# Reading Mutations in a Minibinder Against a DUF3788 Protein

The target is a DUF3788 domain-containing protein from Enterococcus.

Target sequence: MDTNWQEKFSIDNQPTLEQMKKFGADTYFERLLDYLSEEYQPKFSIEYSKEKGKFGGWHLKAKRYGGNFGTIYFREGSVRMMVVVSDLFEEELSESIPLMSEQVQKTFNESKPVMGGYWFIVDANSEQAFEDLQYLIALRVRKLRKK

Starting minibinder sequence: GEEELRRAAYDFVRQFLYDLEDEVRRSGAATPESLRRLAGLRQFLDNEEEEFTARDVVVGIRNLINDFKKAFRGSPAVVRFLERKMREFEALVA

This is the structural model for those sequences.
């Protein structure tokens, strides 16, 4: 059974959204997709990265308000979501971080902003991680709407 | 104008991250962690789309190059590459 996302869907074999749902059936992918759709009505873009490793292959970007507010990557048995949060929200973020998952706390406390933003890569593998993503996405969207 | 500078600086940093990967591989300084960081940074830039200000880009690129000089200080070849890229960048934004 082929369980490697990048091997199953090469650059010449773009997955459909339904194939993504099937691959992510045992993950938070459909819940993420439903949440994003209901809350933000984004346009989803299926894009390819030639990067090797965890960022490579086909991924899904959620776009609205003139920008990308989250990118979903597929891995065996999980999905990861990248959300970039402006350091303009650093004080507000620092007040909320202690209530979040260890992976999000680690990113905030151990990373420096890059180009004015904290980049969060969250494994959507628990209810807490899912709730963390909802909060981070809301901050990202708030930034995009202010431009 | 400022928009043209922003786009040029953005394009510079995207290409720089690929060129840096080539250099660290050629110099034998590549580690799985460093390659993963470079791939992640390229994806980070893709997520920030066209919302960088000129100031954010210029300051960010300088900081990034300096941080990489620290990370690769054990490789004189990579450090010289980074110093050259800093000079190229400063000429671009002058």
């Amino acid at each position: 059974m082929d369980t490697n996302w990048q091997e199953k869907f090469s650059i010449d074999n773009q997955p459909t959204l339904e194939q993504m749902k099937k691959f992510g059936a045992d993950t938070y992918f459909e819940r993420l997709l439903d949440y994003l759709s209901e809350e933000y009505q984004p346009k989803f873009s299926i894009e390819y990265s030639k990067e090797k490793g965890k960022f490579g292959g086909w991924h899904l970007k959620a776009k609205r308000y003139g920008g990308n507010f989250g990118t979903i990557y597929f891995r065996e048995g999980s999905v990861r979501m990248m959300v970039v949060v402006s350091d303009l929200f650093e004080e507000e973020l620092s007040e909320s971080i202690p209530l979040m998952s260890e992976q999000v706390q680690k990113t905030f406390n151990e990373s420096k902003p890059v180009m004015g933003g904290y980049w969060f890569i969250v494994d959507a593998n628990s209810e807490q991680a899912f709730e963390d993503l909802q909060y981070l996405i809301a901050l990202r969207v708030r930034k995009l709407r202010k431009k | 104008g400022e928009e043209e500078l922003r786009r040029a600086a953005y394009d510079f940093v995207r290409q720089f991250l690929y060129d840096l990967e080539d250099e660290v591989r050629r110099s034998g300084a590549a580690t799985p962690e460093s390659l993963r960081r470079l791939a992640g940074l390229r994806q980070f830039l893709d997520n920030e789309e066209e919302e960088f200000t000129a100031r954010d880009v210029v300051v960010g690129i300088r900081n990034l190059i300096n941080d990489f000089k620290k990370a690769f200080r054990g490789s004189p070849a990579v450090v010289r590459f980074l110093e050259r890229k800093m000079r190229e960048f400063e000429a671009l934004v002058a």

However plausible they seem, all structures and binding effects here are computed rather than measured.

## 1. Arg37Tyr

Is the Arg37Tyr variant expected to bind the target more tightly than the starting sequence does?

Prediction: Yes, far more tightly. In the binder's second helix, Arg37 only grazes target Trp119, whereas tyrosine rests against it. An aromatic ring probably offers the tryptophan a better surface than a flexible, charged chain does.

Elsewhere, binder Asp46 gains a salt bridge to target Lys61 while nearing the like-charged Glu47, and binder Asn47 settles against target Thr71. Binder Leu41 and Glu51 lose their packing with target Val114 and Lys147, respectively. This variant becomes the parent sequence.

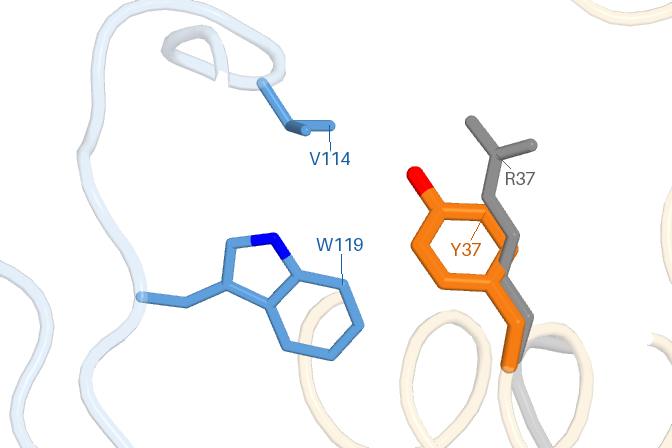
Arg37Tyr beside target Val114 and Trp119, with the old side chain in gray, the new one in orange and target residues in blue. Each close-up shows one of several predicted models, with close polar atoms joined by dashes; the text goes by what most predictions agree on, which may be fewer bonds.

## 2. Leu41Trp

Does the Leu41Trp variant outperform the parent sequence in modelled binding?

Prediction: No, it underperforms badly. Binder Leu41, one helical turn from Tyr37, also lies against target Trp119. With tryptophan here, the binder cannot be placed reliably on the target. The larger ring may overfill a space that suits leucine, which stays.

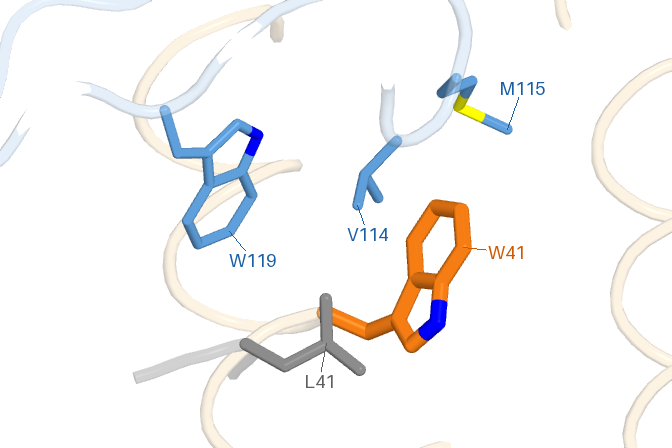
Leu41Trp with target Val114, Met115 and Trp119.

## 3. Arg42Asn

Is the Arg42Asn variant predicted to be worse at binding than the parent sequence?

Prediction: Yes, much worse. Arg42, in the binder's second helix, lies along target Glu51 and forms a salt bridge with it. The variant yields no dependable bound structure. Asparagine is short and neutral, so the loss of reach and positive charge is a likely cause.

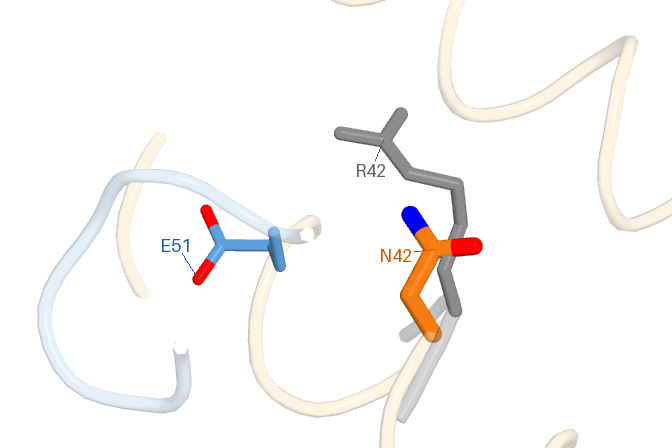
Arg42Asn next to target Glu51.

## 4. Ala39Tyr

Does Ala39Tyr improve complementarity at the modelled interface?

Prediction: No, binding worsens sharply. The small methyl group of Ala39, also in the binder's second helix, sits against target Glu51. Tyrosine leaves the binding arrangement uncertain, perhaps because the helix passes too close to the target to admit a ring.

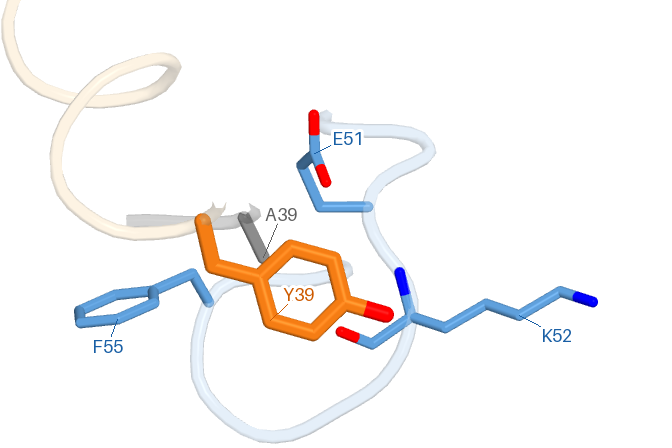
Ala39Tyr near target Glu51, Lys52 and Phe55.

## 5. Phe44Ile

Should we expect the Phe44Ile variant to bind more tightly than the parent sequence?

Prediction: No, far less tightly. From the second helix, binder Phe44 reaches a hydrophobic patch made of target Met82, Val84, Val114, Met115 and Trp119. No convincing complex emerges with isoleucine. Though also hydrophobic, it probably cannot span the patch as the broad ring does.

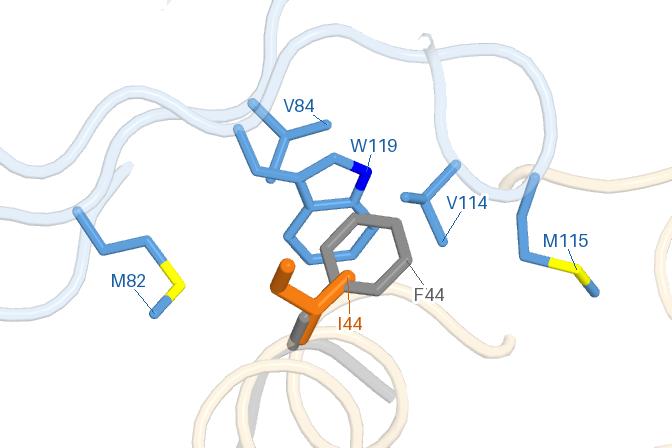
Phe44Ile among target Met82, Val84, Val114, Met115 and Trp119.

## 6. Tyr37Ala

Does the Tyr37Ala variant outperform the parent sequence in computed binding?

Prediction: No, it falls far short. Binder Tyr37 leans on target Trp119, while alanine makes no lasting contact with the target. Both alanine and arginine fare much worse than tyrosine, suggesting that the benefit comes from the ring itself, beyond the mere removal of a charge. Tyr37 stays.

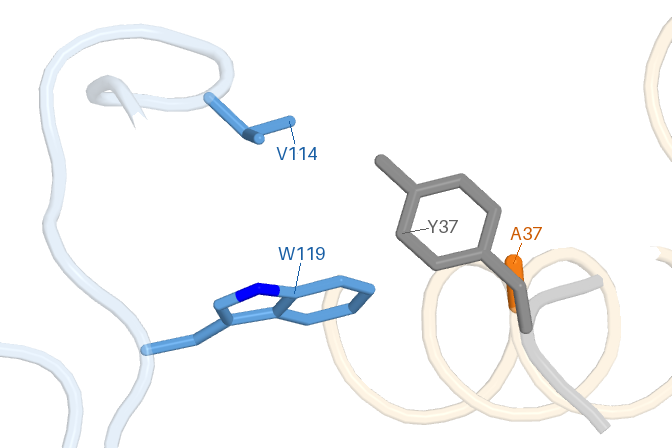
Tyr37Ala with target Val114 and Trp119.

## 7. Arg25Glu

Is the Arg25Glu variant expected to bind worse than the parent sequence?

Prediction: Yes, far worse. Arg25, in the binder's first helix, has no persistent target partner, and the glutamate variant has no reliable placement. The mutation reverses a charge, but the contacts do not explain the result.

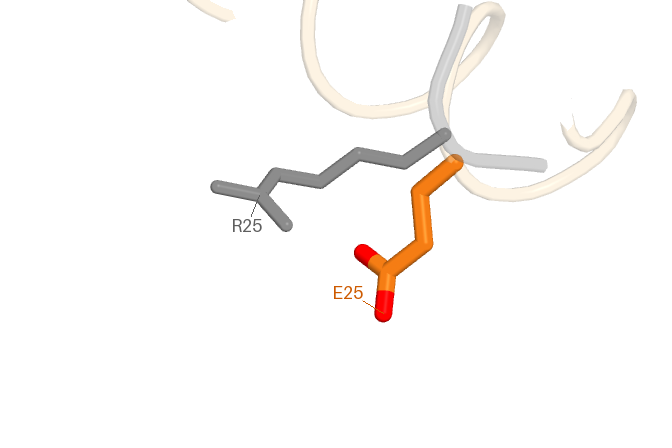
Arg25Glu laid onto the parent's pose, with no target residue close enough to be drawn.

## 8. Phe44Val

Does Phe44Val improve the computed fit to the target?

Prediction: No, binding worsens greatly. Valine replaces the binder ring that touches target Met82, Val84, Val114, Met115 and Trp119, and the complex becomes uncertain. Like isoleucine, valine is smaller than phenylalanine and branches near the backbone, which supports the inference that this patch needs a broader side chain.

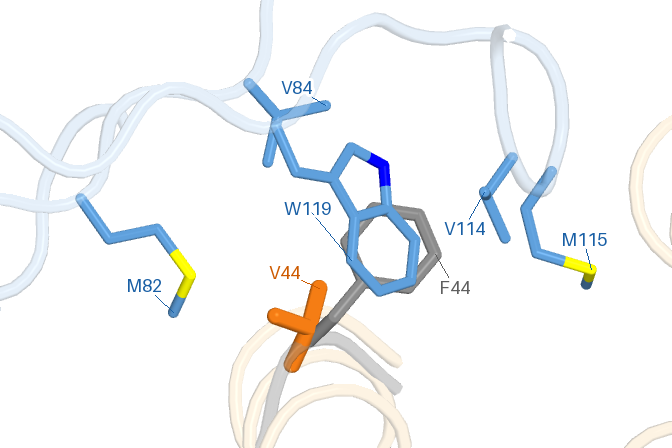
Phe44Val among target Met82, Val84, Val114, Met115 and Trp119.

## 9. Leu45Lys

Is the Leu45Lys variant predicted to hold the target more tightly than the parent sequence does?

Prediction: No, much less tightly. Leu45, in the binder's second helix, meets Met115 in a target loop. With lysine, no trustworthy binding mode appears. Placing a charge against the nonpolar methionine probably carries a cost that leucine avoids.

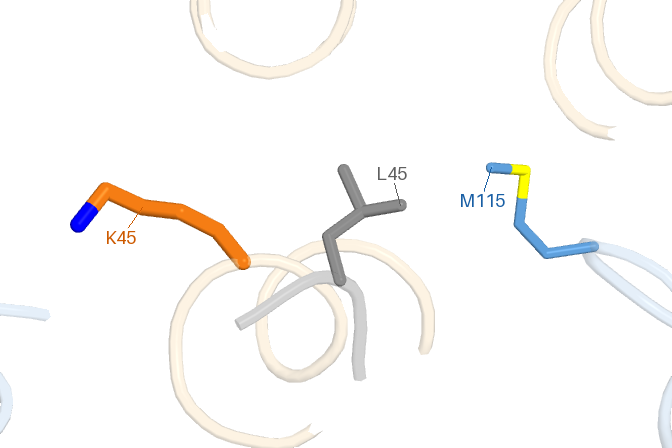
Leu45Lys beside target Met115.

## 10. Asn47His

Does the Asn47His variant surpass the parent sequence in predicted binding?

Prediction: No, it underperforms by a wide margin. Asn47, in the binder's second helix, nestles against target Thr71, hydrogen-bonds to Thr71 and Tyr73, and makes a backbone hydrogen bond to Asn68. The histidine variant cannot be positioned with confidence. Histidine can form hydrogen bonds too, but its bulkier ring may not match the geometry of these target strands.

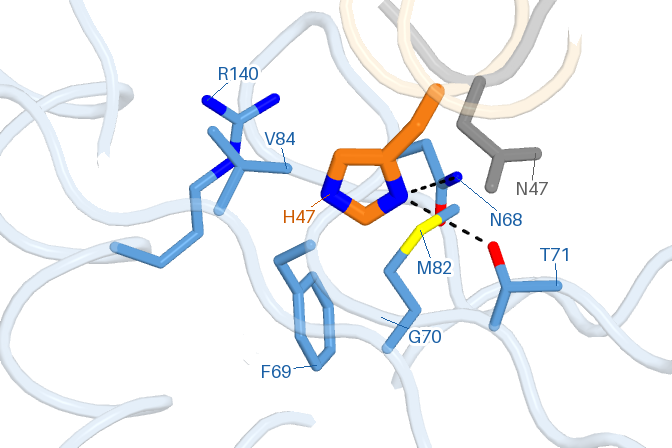
Asn47His with target residues including Asn68, Thr71, Met82 and Arg140.

## 11. Leu45Tyr

Is the Leu45Tyr variant modelled as a worse binder than the parent sequence?

Prediction: Yes, much worse. Binder Leu45 rests against target Met115, but tyrosine gives no clear bound arrangement. Lysine and tyrosine are both longer than leucine and end in polar groups, so this site seems to prefer a compact, nonpolar side chain.

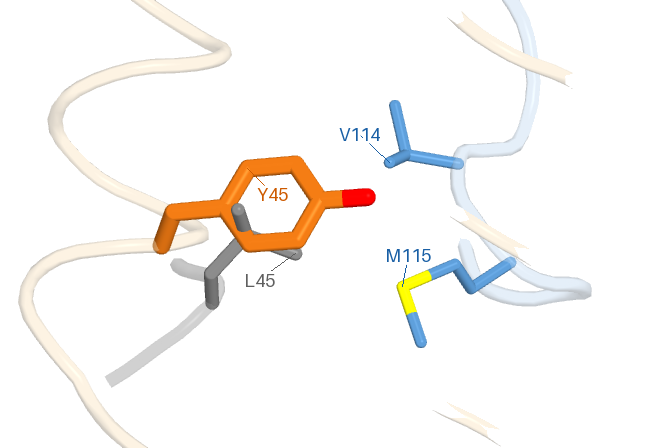
Leu45Tyr near target Val114 and Met115.

## 12. Glu51Gly

Does Glu51Gly in the binder improve predicted complementarity with the target?

Prediction: No, binding worsens. The binder's own Glu51 ends the second helix and lies against target Leu144. Glycine only brushes target Arg140, Lys143, Leu144 and Lys147.

Binder Asp46 gains a backbone hydrogen bond to target Lys61, and binder Asn47 meets target Met82. However, binder Val13 and Tyr37 lose their packing with target Met115 and Trp119, respectively. Lost packing, along with glycine's tendency to loosen helices, may outweigh the gains.

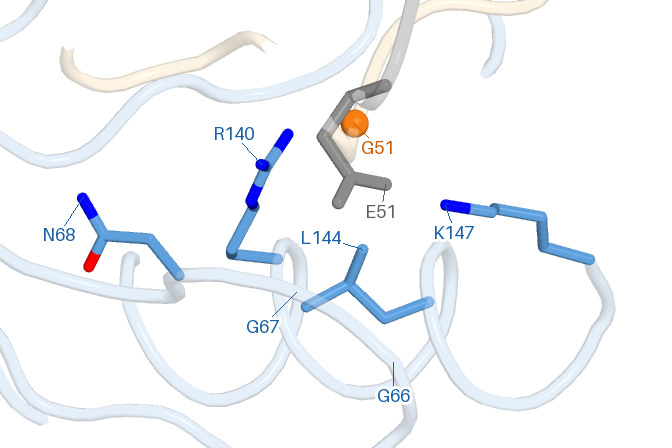
Binder Glu51Gly with target residues including Asn68, Arg140, Leu144 and Lys147.

## 13. Glu51Trp

Is the Glu51Trp variant expected to bind more tightly than the parent sequence?

Prediction: No, far less tightly. Where binder Glu51 fits against target Leu144, tryptophan leaves the complex poorly defined. Glycine may offer too little side chain and tryptophan too much, and neither supplies a negative charge near target Arg140 and Lys147. Glutamate stays.

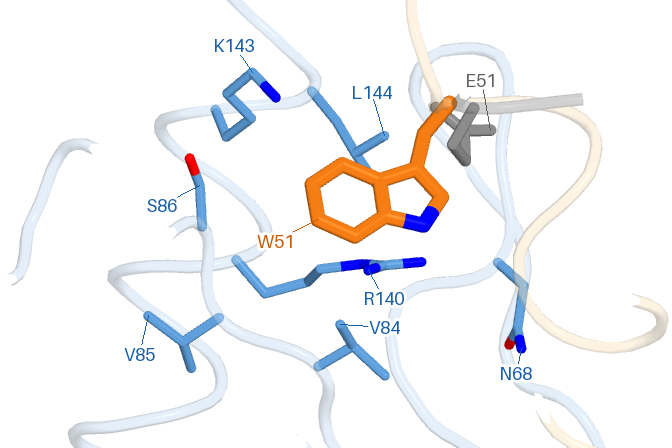
Binder Glu51Trp with target residues including Val84, Arg140, Lys143 and Leu144.

## 14. Phe52Leu

Does the Phe52Leu variant outperform the parent sequence in modelled binding?

Prediction: Yes, it outperforms. Position 52 lies in the binder loop after the second helix, and both side chains rest against target Met115. Leucine may fit more comfortably, but the unchanged contacts do not explain the gain. The parent sequence now carries Arg37Tyr/Phe52Leu.

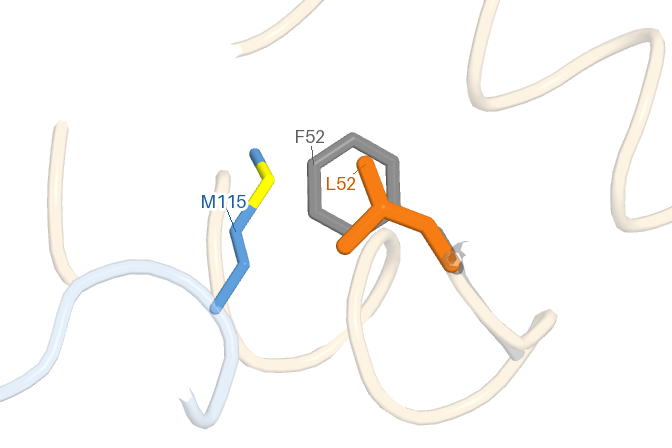
Phe52Leu beside target Met115.

## 15. Ile61Thr

Is the Ile61Thr variant predicted to be worse at binding than the parent sequence?

Prediction: No, it is better. In the binder's third helix, isoleucine and threonine alike only skim target Met115. The differences lie elsewhere: binder Tyr18 gains a hydrogen bond to target Glu51, and binder Ala39 and Leu41 settle against target Phe55 and Val114, respectively. Binder Asn47 loses its packing with target Thr71 and its hydrogen bond to Tyr73.

The effect is probably indirect, with the smaller residue letting the helices seat differently. Ile61Thr joins the parent sequence.

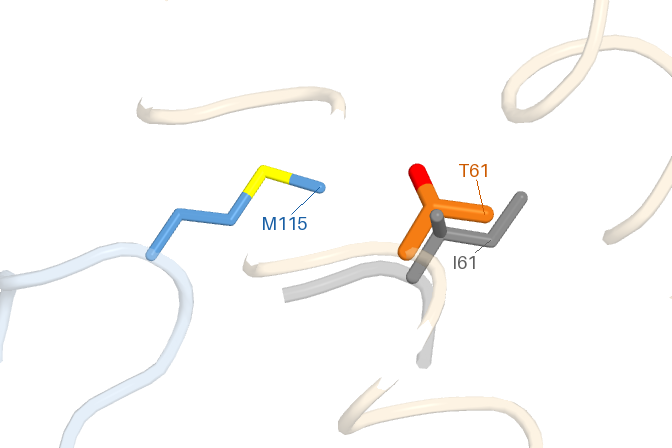
Ile61Thr near target Met115.

## 16. Gln43Tyr

Does Gln43Tyr improve complementarity at the computed interface?

Prediction: No, binding worsens greatly. Gln43, in the binder's second helix, touches target Phe55 and Tyr73 and hydrogen-bonds to the latter. Tyrosine spreads across target Ser49, Phe55, His59, Tyr73 and Met82 but lacks that bond.

Binder Tyr37 and Ala39 also lose their packing with target Trp119 and Phe55, respectively, although binder Asp46 is no longer close to the like-charged target Glu47. The ring seems to win its extra contacts by disturbing more useful ones.

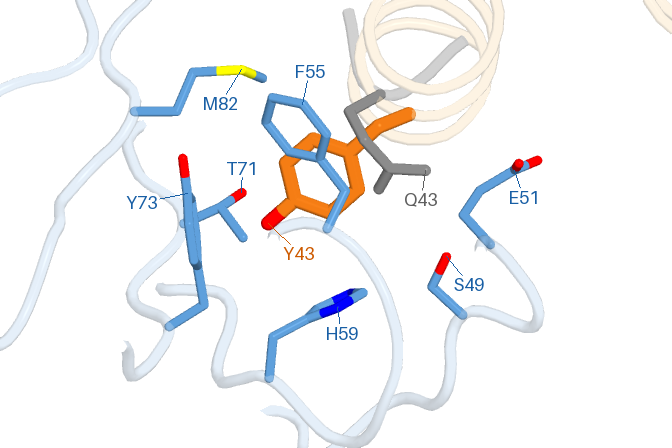
Gln43Tyr with target residues including Ser49, Phe55, His59, Tyr73 and Met82.

## 17. Gly60Met

Should we expect the Gly60Met variant to bind more tightly than the parent sequence?

Prediction: No, far less tightly. Gly60, in the binder's third helix, makes only glancing contact with target Met115, and the variant has no dependable bound structure. An added side chain may take up room needed by that target residue or by the binder's own helices.

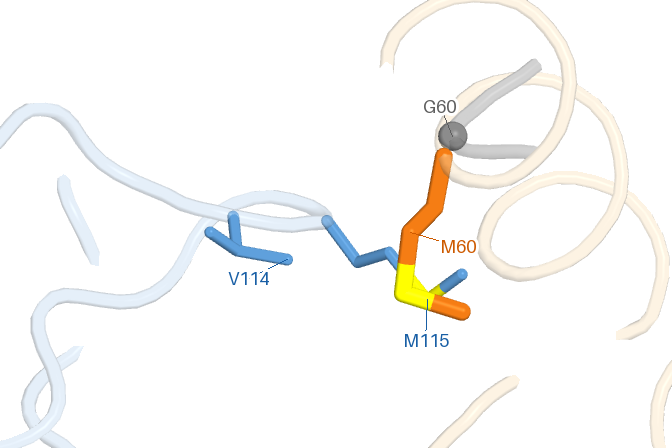
Gly60Met laid onto the parent's pose, with target Val114 and Met115.

## What does this target want from a binder?

The best design in the series is Arg37Tyr/Phe52Leu/Ile61Thr. It is predicted to bind far better than the start, and its interface is modelled with confidence.

Final sequence: GEEELRRAAYDFVRQFLYDLEDEVRRSGAATPESLRYLAGLRQFLDNEEEELTARDVVVGTRNLINDFKKAFRGSPAVVRFLERKMREFEALVA

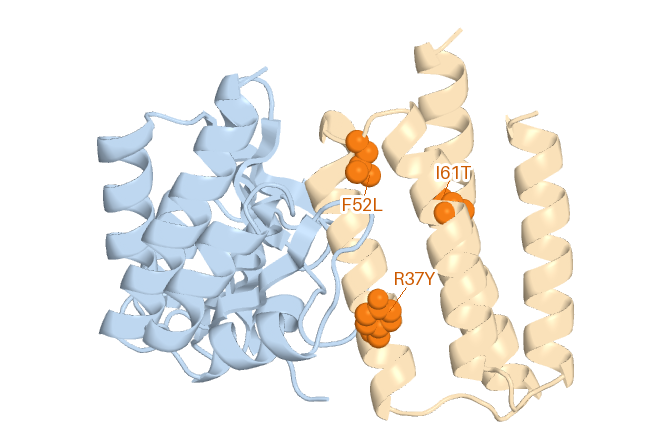
The whole final complex, with the target in pale blue, the binder in pale orange and the side chains changed by Arg37Tyr/Phe52Leu/Ile61Thr as orange spheres.

The predictions favor a binder whose second helix carries most of the interface, with closely fitted side chains over the target's hydrophobic patch. That means a broad ring at Phe44, an aromatic Tyr37 and a moderately sized Leu41 against target Trp119, and leucines at 45 and 52 around target Met115.

They also favor matched polar partners around that patch. Binder Arg42 pairs with target Glu51, binder Gln43 hydrogen-bonds to target Tyr73, and binder Asn47 to target Asn68 and Thr71. Binder Glu51 meets target Leu144 and Lys147. Binder Asp46, Glu48 and Asp67 form modelled salt bridges with target Lys61, Arg140 and Lys112, respectively, though no variant tests them.

Small side chains are favored at binder positions 39, 60 and 61. The predictions argue against added bulk at 39, 41, 43, 47, 51 or 60, smaller branched residues at 44, long side chains with polar tips at 45, and stripping the side chain from 37 or 51. They also disfavor removing the charge at 42 or, for reasons the contacts leave open, reversing it at 25.